An arginine on a loop of blasticidin-S deaminase from Roseobacteraceae is the landmark of this site, and the starting antibody Fv meets it with both aromatic and acidic side chains. All structures and binding effects here are computed estimates that await confirmation by experiment.

Target: MTAPLRLDPTYAAAVAEARRFIAENQRGEWHTVACVVLTASGARFVGMNLDSTLPRASVCAEPVAIGMALAANPDDRVTFVAAVNRRGQVIPPCGPCRELMLDYAPSAEVAVPSDEDFAVRPMAALMPSAYKHDRRKP

Starting design: VH: EVQLVQSGAEVKKPGSSVKVSCKASGGTFSRYAISWVRQAPGQGLEWMGVIFPFDGDTNYAQKFQGRVTITADESTSTAYMELSSLRSEDTAVYYCARGDYALVNFDYWGQGTLVTVSS VL: NFMLTQPHSVSESPGKTVTISCTRSSGSILVNPVQWYQQRPGSAPTTVIYEHNYRASGVPDRFSGSIDSSSNSASLTISGLKTEDEADYYCQSQIRTRLIWVFGGGTKLTVL

Here is the predicted structure of the unmutated complex.
């Protein structure tokens, strides 16, 4: 039997903030997901999704939160990304968000659902055999 | 202040159904989960199920699956729990409780509703 | 699913310290935090401790919560016991992913 999951308290606190944010700001079919981002400089940002009448115009919470972090400090590095729905459950990033995160948060750890609540995985583990481009070099 | 007020005590015959109400005030009803928890005389607390009022989604403890229905009416800020096919062992105090934003704590409780099932 | 196991009863003298245990049968207690509720006769439960060790508003600091990951258990500790602490105490935990909440069997605290 492997050791119990060890959860970094900073990641747990960030997820808790995202849970509070979406509970307080949810709005029907407009805002249903929050994303928290932590950076290497110790900054924390919370964004929410932008749902649209036309689904293809919708924007996930992850791009919003990553954009906020990089706008605040373009030289900073995203180290943790977590998205939660309005039931407070951690959800995995969708395919397009995984592509974006490979470009802008390649060294981050990402919260994903587990049997009990959530587990943490490196970004690279979410996109095995991903398309390579110069932008994604370390 | 958040307050949960439940309907009054009920006496029911075996085989019938009971529907208990839980009216919320002093907060945003639609944003938080409402759970139902029961306690038989001299016994412990037993979680029955949950509803998320904003979309009506529910989940029930396996023991009550098929007998319990939890609903919510956002216009009246009221949750309901209906338990069918009542038996004498369903005699209990039934509580509604509001979940917190983190899905861990029940931060506000109703006063409880005694349901007595007797032949 | 999982069970939370508590002792049926504990007793201790006023001014002393008591600890009530809560053991989770499966799944990690670290991932799904434990809450503690106090229930006096004829009353609804009230939160004493949430998320392992945070005191609810108005709860005296002589109430504390802790966890032990090696035994997969939580503990409620009450120091400086007072007769008003005599009540039933329940631990509770959950599986957030499955939207399931579970209470322990409860512990009757007697202050002699």
């Amino acid at each position: 039997m492997t050791a119990p999951l060890r959860l970094d308290p900073t990641y747990a606190a960030a997820v808790a903030e995202a849970r509070r944010f979406i509970a307080e700001n949810q709005r029907g079919e407009w805002h249903t997901v929050a994303c928290v981002v932590l950076t290497a400089s110790g900054a924390r940002f919370v964004g929410m999704n932008l749902d649209s009448t036309l689904p293809r115009a919708s924007v996930c919470a992850e791009p919003v939160a990553i954009g906020m972090a990089l706008a605040a400090n373009p030289d900073d590095r995203v180290t943790f990304v977590a998205a939660v729905n309005r039931r407070g459950q951690v959800i995995p990033p969708c395919g397009p968000c995984r592509e974006l995160m490979l470009d802008y948060a390649p060294s981050a750890e990402v919260a994903v659902p587990s049997d009990e609540d959530f587990a943490v995985r490196p970004m690279a583990a979410l996109m095995p055999s991903a398309y390579k481009h110069d932008r994604r070099k370390p | 202040e958040v307050q949960l007020v439940q309907s009054g005590a009920e006496v029911k015959k075996p085989g019938s159904s009971v529907k208990v109400s839980c009216k919320a005030s002093g907060g945003t009803f639609s944003r938080y989960a409402i759970s139902w928890v029961r306690q038989a005389p001299g016994q412990g607390l037993e979680w029955m199920g949950v509803i998320f009022p904003f979309d009506g989604d529910t989940n029930y403890a396996q023991k009550f699956q098929g007998r319990v229905t939890i609903t919510a009416d956002e216009s009246t800020s009221t949750a309901y729990m209906e338990l069918s096919s009542l038996r004498s062992e369903d005699t209990a105090v039934y509580y509604c409780a509001r979940g917190d934003y983190a899905l861990v704590n029940f931060d506000y409780w109703g006063q409880g509703t005694l349901v007595t099932v007797s032949s | 699913n999982f069970m939370l196991t508590q002792p049926h009863s504990v007793s201790e003298s006023p001014g002393k310290t008591v600890t009530i245990s809560c053991t989770r049968s499966s799944g990690s207690i670290l991932v799904n935090p434990v809450q503690w509720y106090q229930q006096r006769p004829g009353s609804a439960p009230t939160t004493v401790i949430y998320e392992h060790n945070y005191r609810a508003s108005g709860v005296p600091d002589r109430f504390s919560g802790s966890i032990d990951s090696s035994s997969n258990s939580a503990s409620l500790t009450i120091s400086g016991l007072k007769t008003e602490d005599e009540a039933d105490y329940y631990c509770q935990s959950q599986i957030r992913t499955r939207l399931i909440w579970v209470f322990g069997g409860g512990t009757k605290l007697t202050v002699l």

Binder residues carry H: or L: for the heavy or light chain, target residues have no prefix, and numbering is sequential along each chain. The arginine is R87, which rests against H:F52 and forms salt bridges with H:D55 and H:D57. The heavy chain also reaches the helix bearing R19, R20, A23 and E24, while the light chain faces an acidic loop at E116 and D117.

## Mutant 1

The thing to know about H:L103P is that it greatly strengthens the predicted interaction. The CDR-H3 leucine lies against R87 and G88, whereas proline only grazes them, so the contacts do not explain the gain. Proline restricts the backbone and may hold the loop in a suitable shape. This becomes the working design.

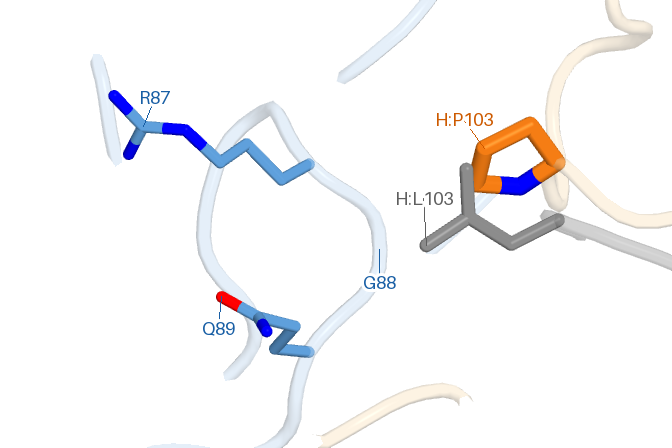
H:L103P beside R87, G88 and Q89, with the old side chain gray, the new one orange and target residues blue. In every panel, a dashed line is a polar contact in that particular model; the description keeps to bonds found in a majority of the models.

## Mutant 2

In the presence of H:P103Q + L:S28Y + L:V31N, predicted binding appears diminished. Glutamine, like proline, makes little contact. In CDR-L1, tyrosine reaches P4, L5 and R6, and asparagine trades packing on E116 for hydrogen bonds to the L5 and L7 backbone. Losing proline's rigidity may outweigh these additions, though no edit is isolated. None is kept.

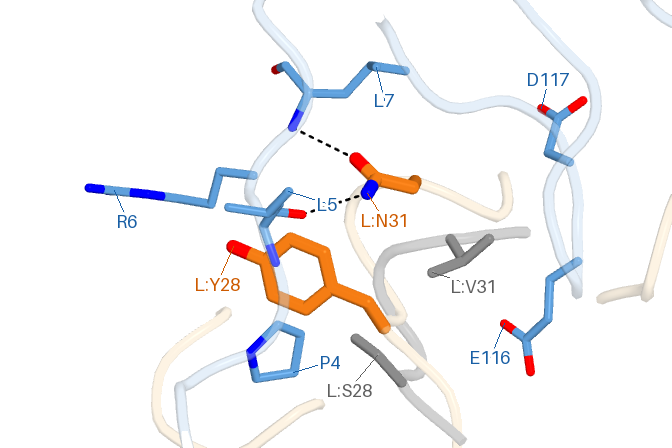
L:V31N + L:S28Y with target residues P4 to L7, E116 and D117.

## Mutant 3

The H:Y101F + H:A102M + L:N32S change seems to hurt modelled binding badly. Phenylalanine keeps tyrosine's contact with R20 but loses R19, and serine gives up the hydrogen bond to E116. Methionine adds packing against A23, R87 and G88, while H:F54 leaves Q26. The added bulk apparently cannot repay the losses, and the working design stands.

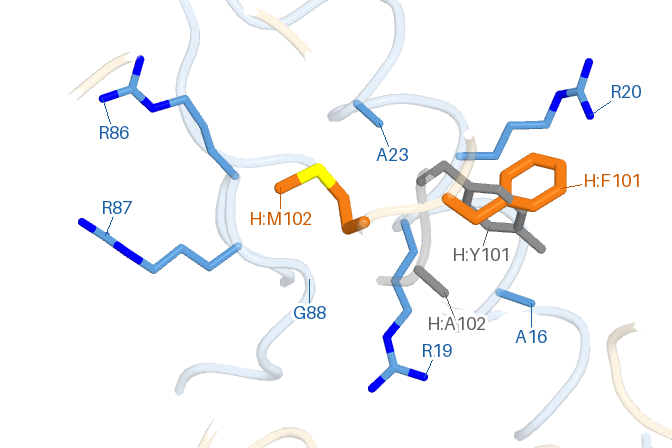
H:Y101F + H:A102M near R19, R20, A23, R87 and G88.

## Mutant 4

The point about L:V31I is that it leaves the predicted interaction about the same. The slightly longer side chain shifts its packing from E116 to D117, plausibly an even trade along the acidic loop. The working design keeps valine.

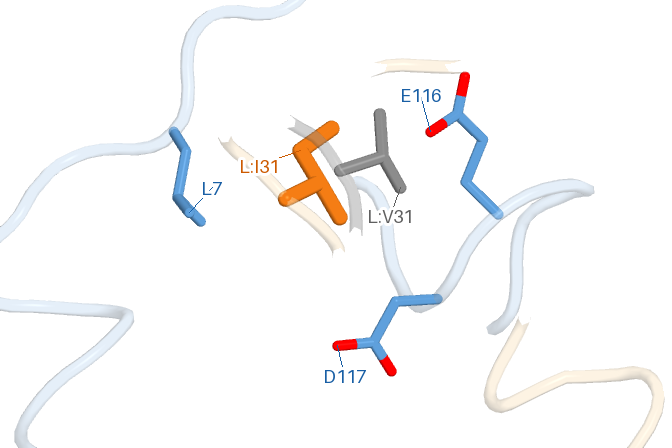
L:V31I with L7, E116 and D117.

## Mutant 5

With H:R31V + L:N32Y + L:I95K, computed binding appears sharply diminished. In the working design, H:R31 hydrogen-bonds to the E24 backbone, L:N32 hydrogen-bonds to E116, and L:I95 packs against E116. The mutant cannot be placed reliably, so its contacts are unknown, although a valine side chain cannot donate arginine's hydrogen bond. The edits are dropped.

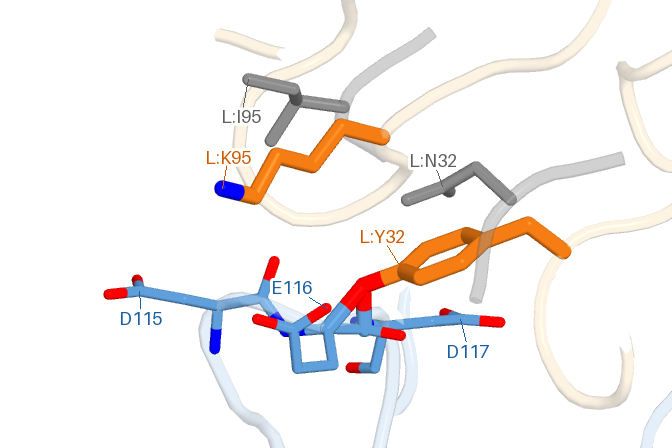
L:N32Y + L:I95K beside D115, E116 and D117.

## Mutant 6

The H:R31N + H:F52D + L:S28H change is predicted to hurt severely. It shortens the side chain that reaches E24, removes the ring lying against R87, and replaces a serine that only brushes E116. No dependable pose emerges. An extra acid may be a poor substitute for aromatic packing on arginine, but the effects cannot be separated, and nothing carries forward.

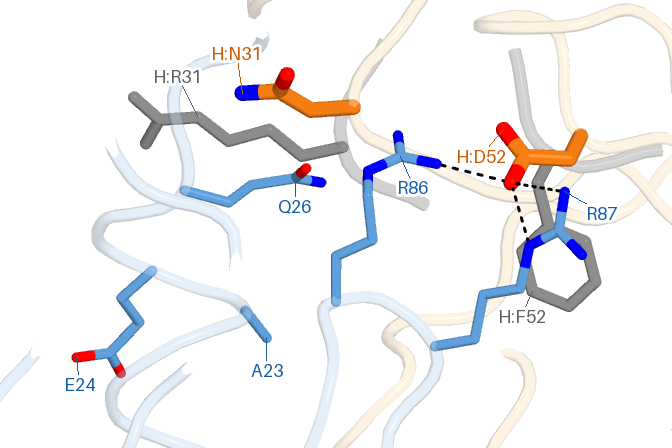
H:R31N + H:F52D with A23, E24, Q26, R86 and R87.

## Mutant 7

What matters about H:Y101V + L:Q94R + L:L99Y is that it greatly weakens the modelled interaction. Beforehand, H:Y101 packs against R19 and R20, L:L99 against R87 and Q89, and L:Q94 hardly meets E116. The new arrangement is uncertain. Shrinking one packing residue while enlarging another could spoil the fit, and the working design is unchanged.

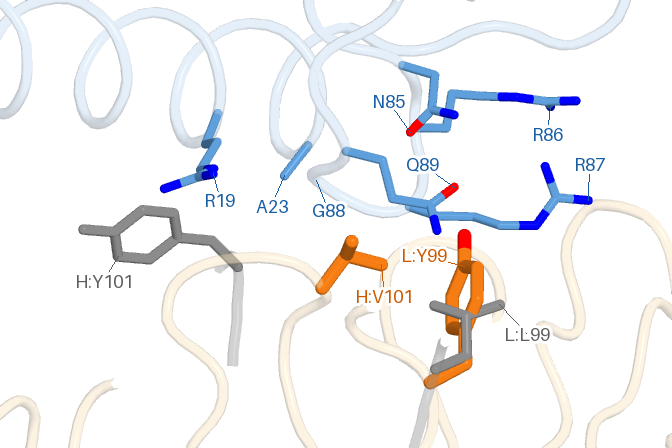
H:Y101V + L:L99Y laid onto the working design's pose, near R19, A23, R87 and Q89.

## Mutant 8

In the presence of L:L99K, predicted binding appears much diminished. Leucine offers a nonpolar surface to R87 and Q89, and with lysine there is no trustworthy pose. A positive charge beside R87, the loss of leucine's branched shape, or both could be responsible. Leucine stays.

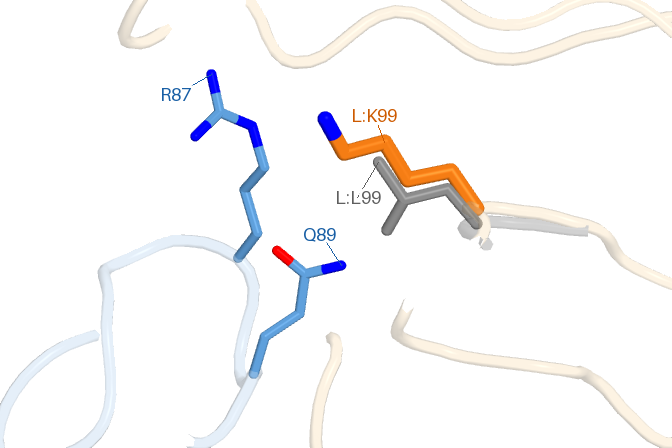
L:L99K laid onto the working design's pose, beside R87 and Q89.

## Mutant 9

The H:D55L change seems to hurt computed binding greatly. Leucine is close to aspartate in size but cannot form its salt bridge with R87, and the complex no longer settles convincingly. As a lone edit, it suggests that this charge pair helps anchor CDR-H2. Aspartate is retained.

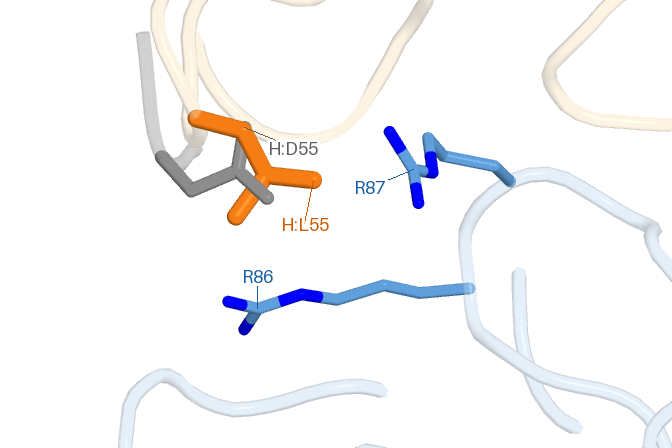
H:D55L next to R86 and R87.

## Mutant 10

The thing to know about H:R31K + H:A102G + L:V31I is that it weakens the predicted interaction. Lysine preserves arginine's contacts with E24, glycine is as peripheral as alanine, and isoleucine adds L7 and D117 to valine's contact with E116. These contacts do not account for the decline, though glycine might loosen CDR-H3. The mutant is set aside.

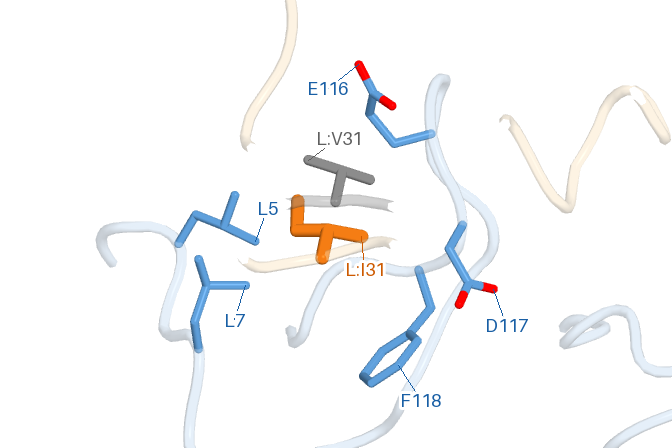
L:V31I among L5, L7, E116, D117 and F118.

## Mutant 11

With H:D55L + H:Y101E + L:R96Y, modelled binding appears greatly diminished. The edits remove the charges that pair with R87 and D117, along with the ring against R19 and R20, and leave no credible pose. H:D55L is already very damaging alone, so little can be inferred about its companions. None is adopted.

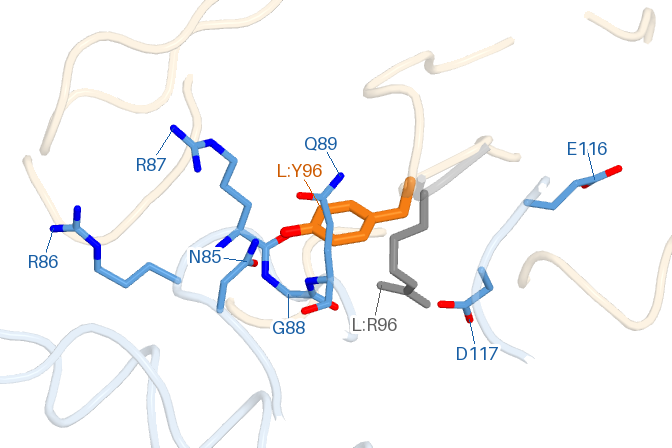
L:R96Y laid onto the working design's pose, near R87, Q89, E116 and D117.

## Mutant 12

The H:N105Y + L:V31I + L:R96I change seems to help predicted binding. L:R96 forms a salt bridge with D117 but sits close to the like-charged R19. Isoleucine there packs against R19 and G88 and hydrogen-bonds to D117 through its backbone. L:I31 leaves E116 for L7, D117 and F118, while H:105 makes no steady contact before or after.

Elsewhere, H:R31 gains a hydrogen bond to the A23 backbone, H:F54 reaches R87, and H:Y101 shifts from R19 to E24. E116 loses its salt bridge with L:R24 and its side-chain hydrogen bond with L:N32. Relief of repulsion at R19 is a plausible explanation, since L:V31I alone changes little, but an indirect contribution from H:N105Y remains possible. All three edits enter the working design.

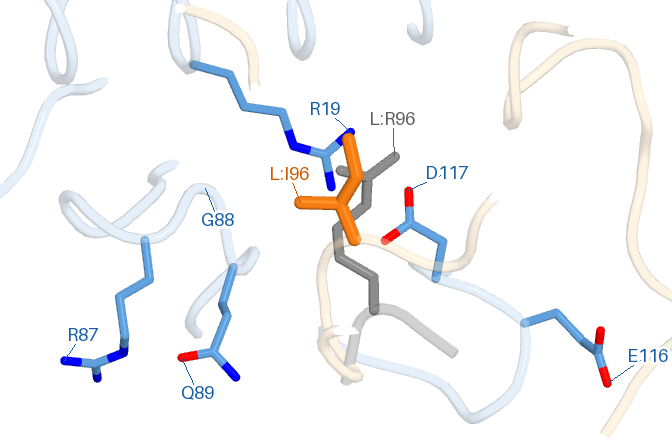
L:R96I with R19, G88, Q89, E116 and D117.

## Mutant 13

The point about H:F52H + H:F54R + L:T97A is that it sharply weakens the computed interaction. Histidine still lies against R87, but arginine abandons the packing of H:F54 and brings a like charge near R86. Alanine loses threonine's hydrogen bonds to R19, V90 and D117, keeping the backbone bond to Q89. L:L99 also slips from R87. Repulsion and lost hydrogen bonds may both contribute, and the edits are discarded.

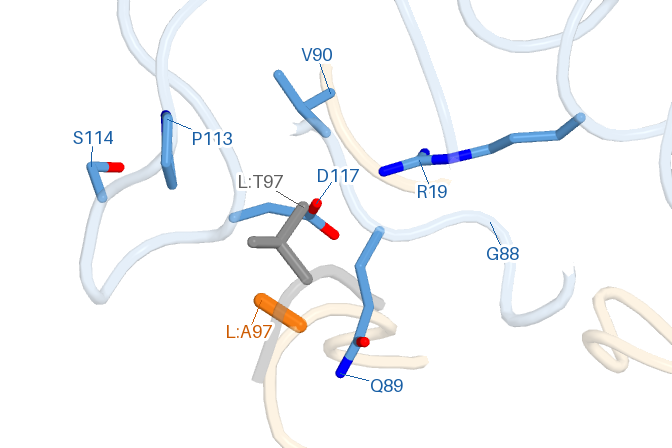
L:T97A among R19, Q89, V90, P113 and D117.

## Mutant 14

In the presence of L:T97F, predicted binding appears severely diminished. Threonine fits against Q89, P113 and D117 and hydrogen-bonds to R19, D117 and the V90 backbone. Phenylalanine yields no reliable placement, probably because it lacks the hydroxyl and is too large for the space. Threonine stays.

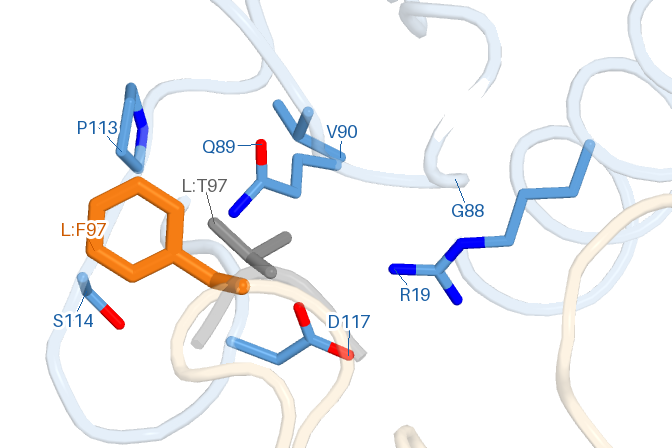
L:T97F among R19, Q89, V90, P113 and D117.

## What the predictions favor

The best design overall is mutant 12, which carries H:L103P + H:N105Y + L:V31I + L:R96I. It is predicted to bind far better than the start, with moderate confidence in the modelled interface.

Final design: VH: EVQLVQSGAEVKKPGSSVKVSCKASGGTFSRYAISWVRQAPGQGLEWMGVIFPFDGDTNYAQKFQGRVTITADESTSTAYMELSSLRSEDTAVYYCARGDYAPVYFDYWGQGTLVTVSS VL: NFMLTQPHSVSESPGKTVTISCTRSSGSILINPVQWYQQRPGSAPTTVIYEHNYRASGVPDRFSGSIDSSSNSASLTISGLKTEDEADYYCQSQIITRLIWVFGGGTKLTVL

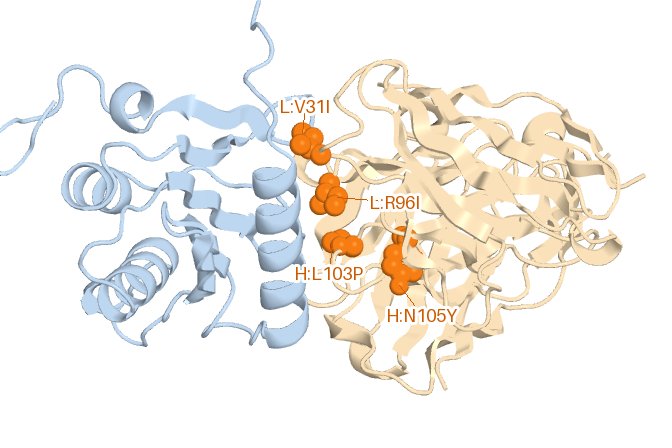
The final complex, with the target pale blue, the binder pale orange and side chains that differ from the start as orange spheres.

Around R87, the predictions favor acids at H:55 and H:57, aromatic rings at H:52 and H:54, and leucine at L:99. Single edits support H:D55 and L:L99, while the rest depend on contacts or combined edits. Proline is strongly preferred to leucine at H:103, despite making little contact.

Between R19 and the acidic loop, they favor a small hydrogen-bonding threonine at L:97. Isoleucines at L:31 and L:96 and tyrosine at H:105 are supported only as a set. Along the helix, H:R31 supplies hydrogen bonds to the target backbone and H:Y101 supplies packing, though neither is tested alone.

The predictions argue against positive charges beside R86 and R87, a nonpolar replacement for H:D55, and a bulky ring at L:97.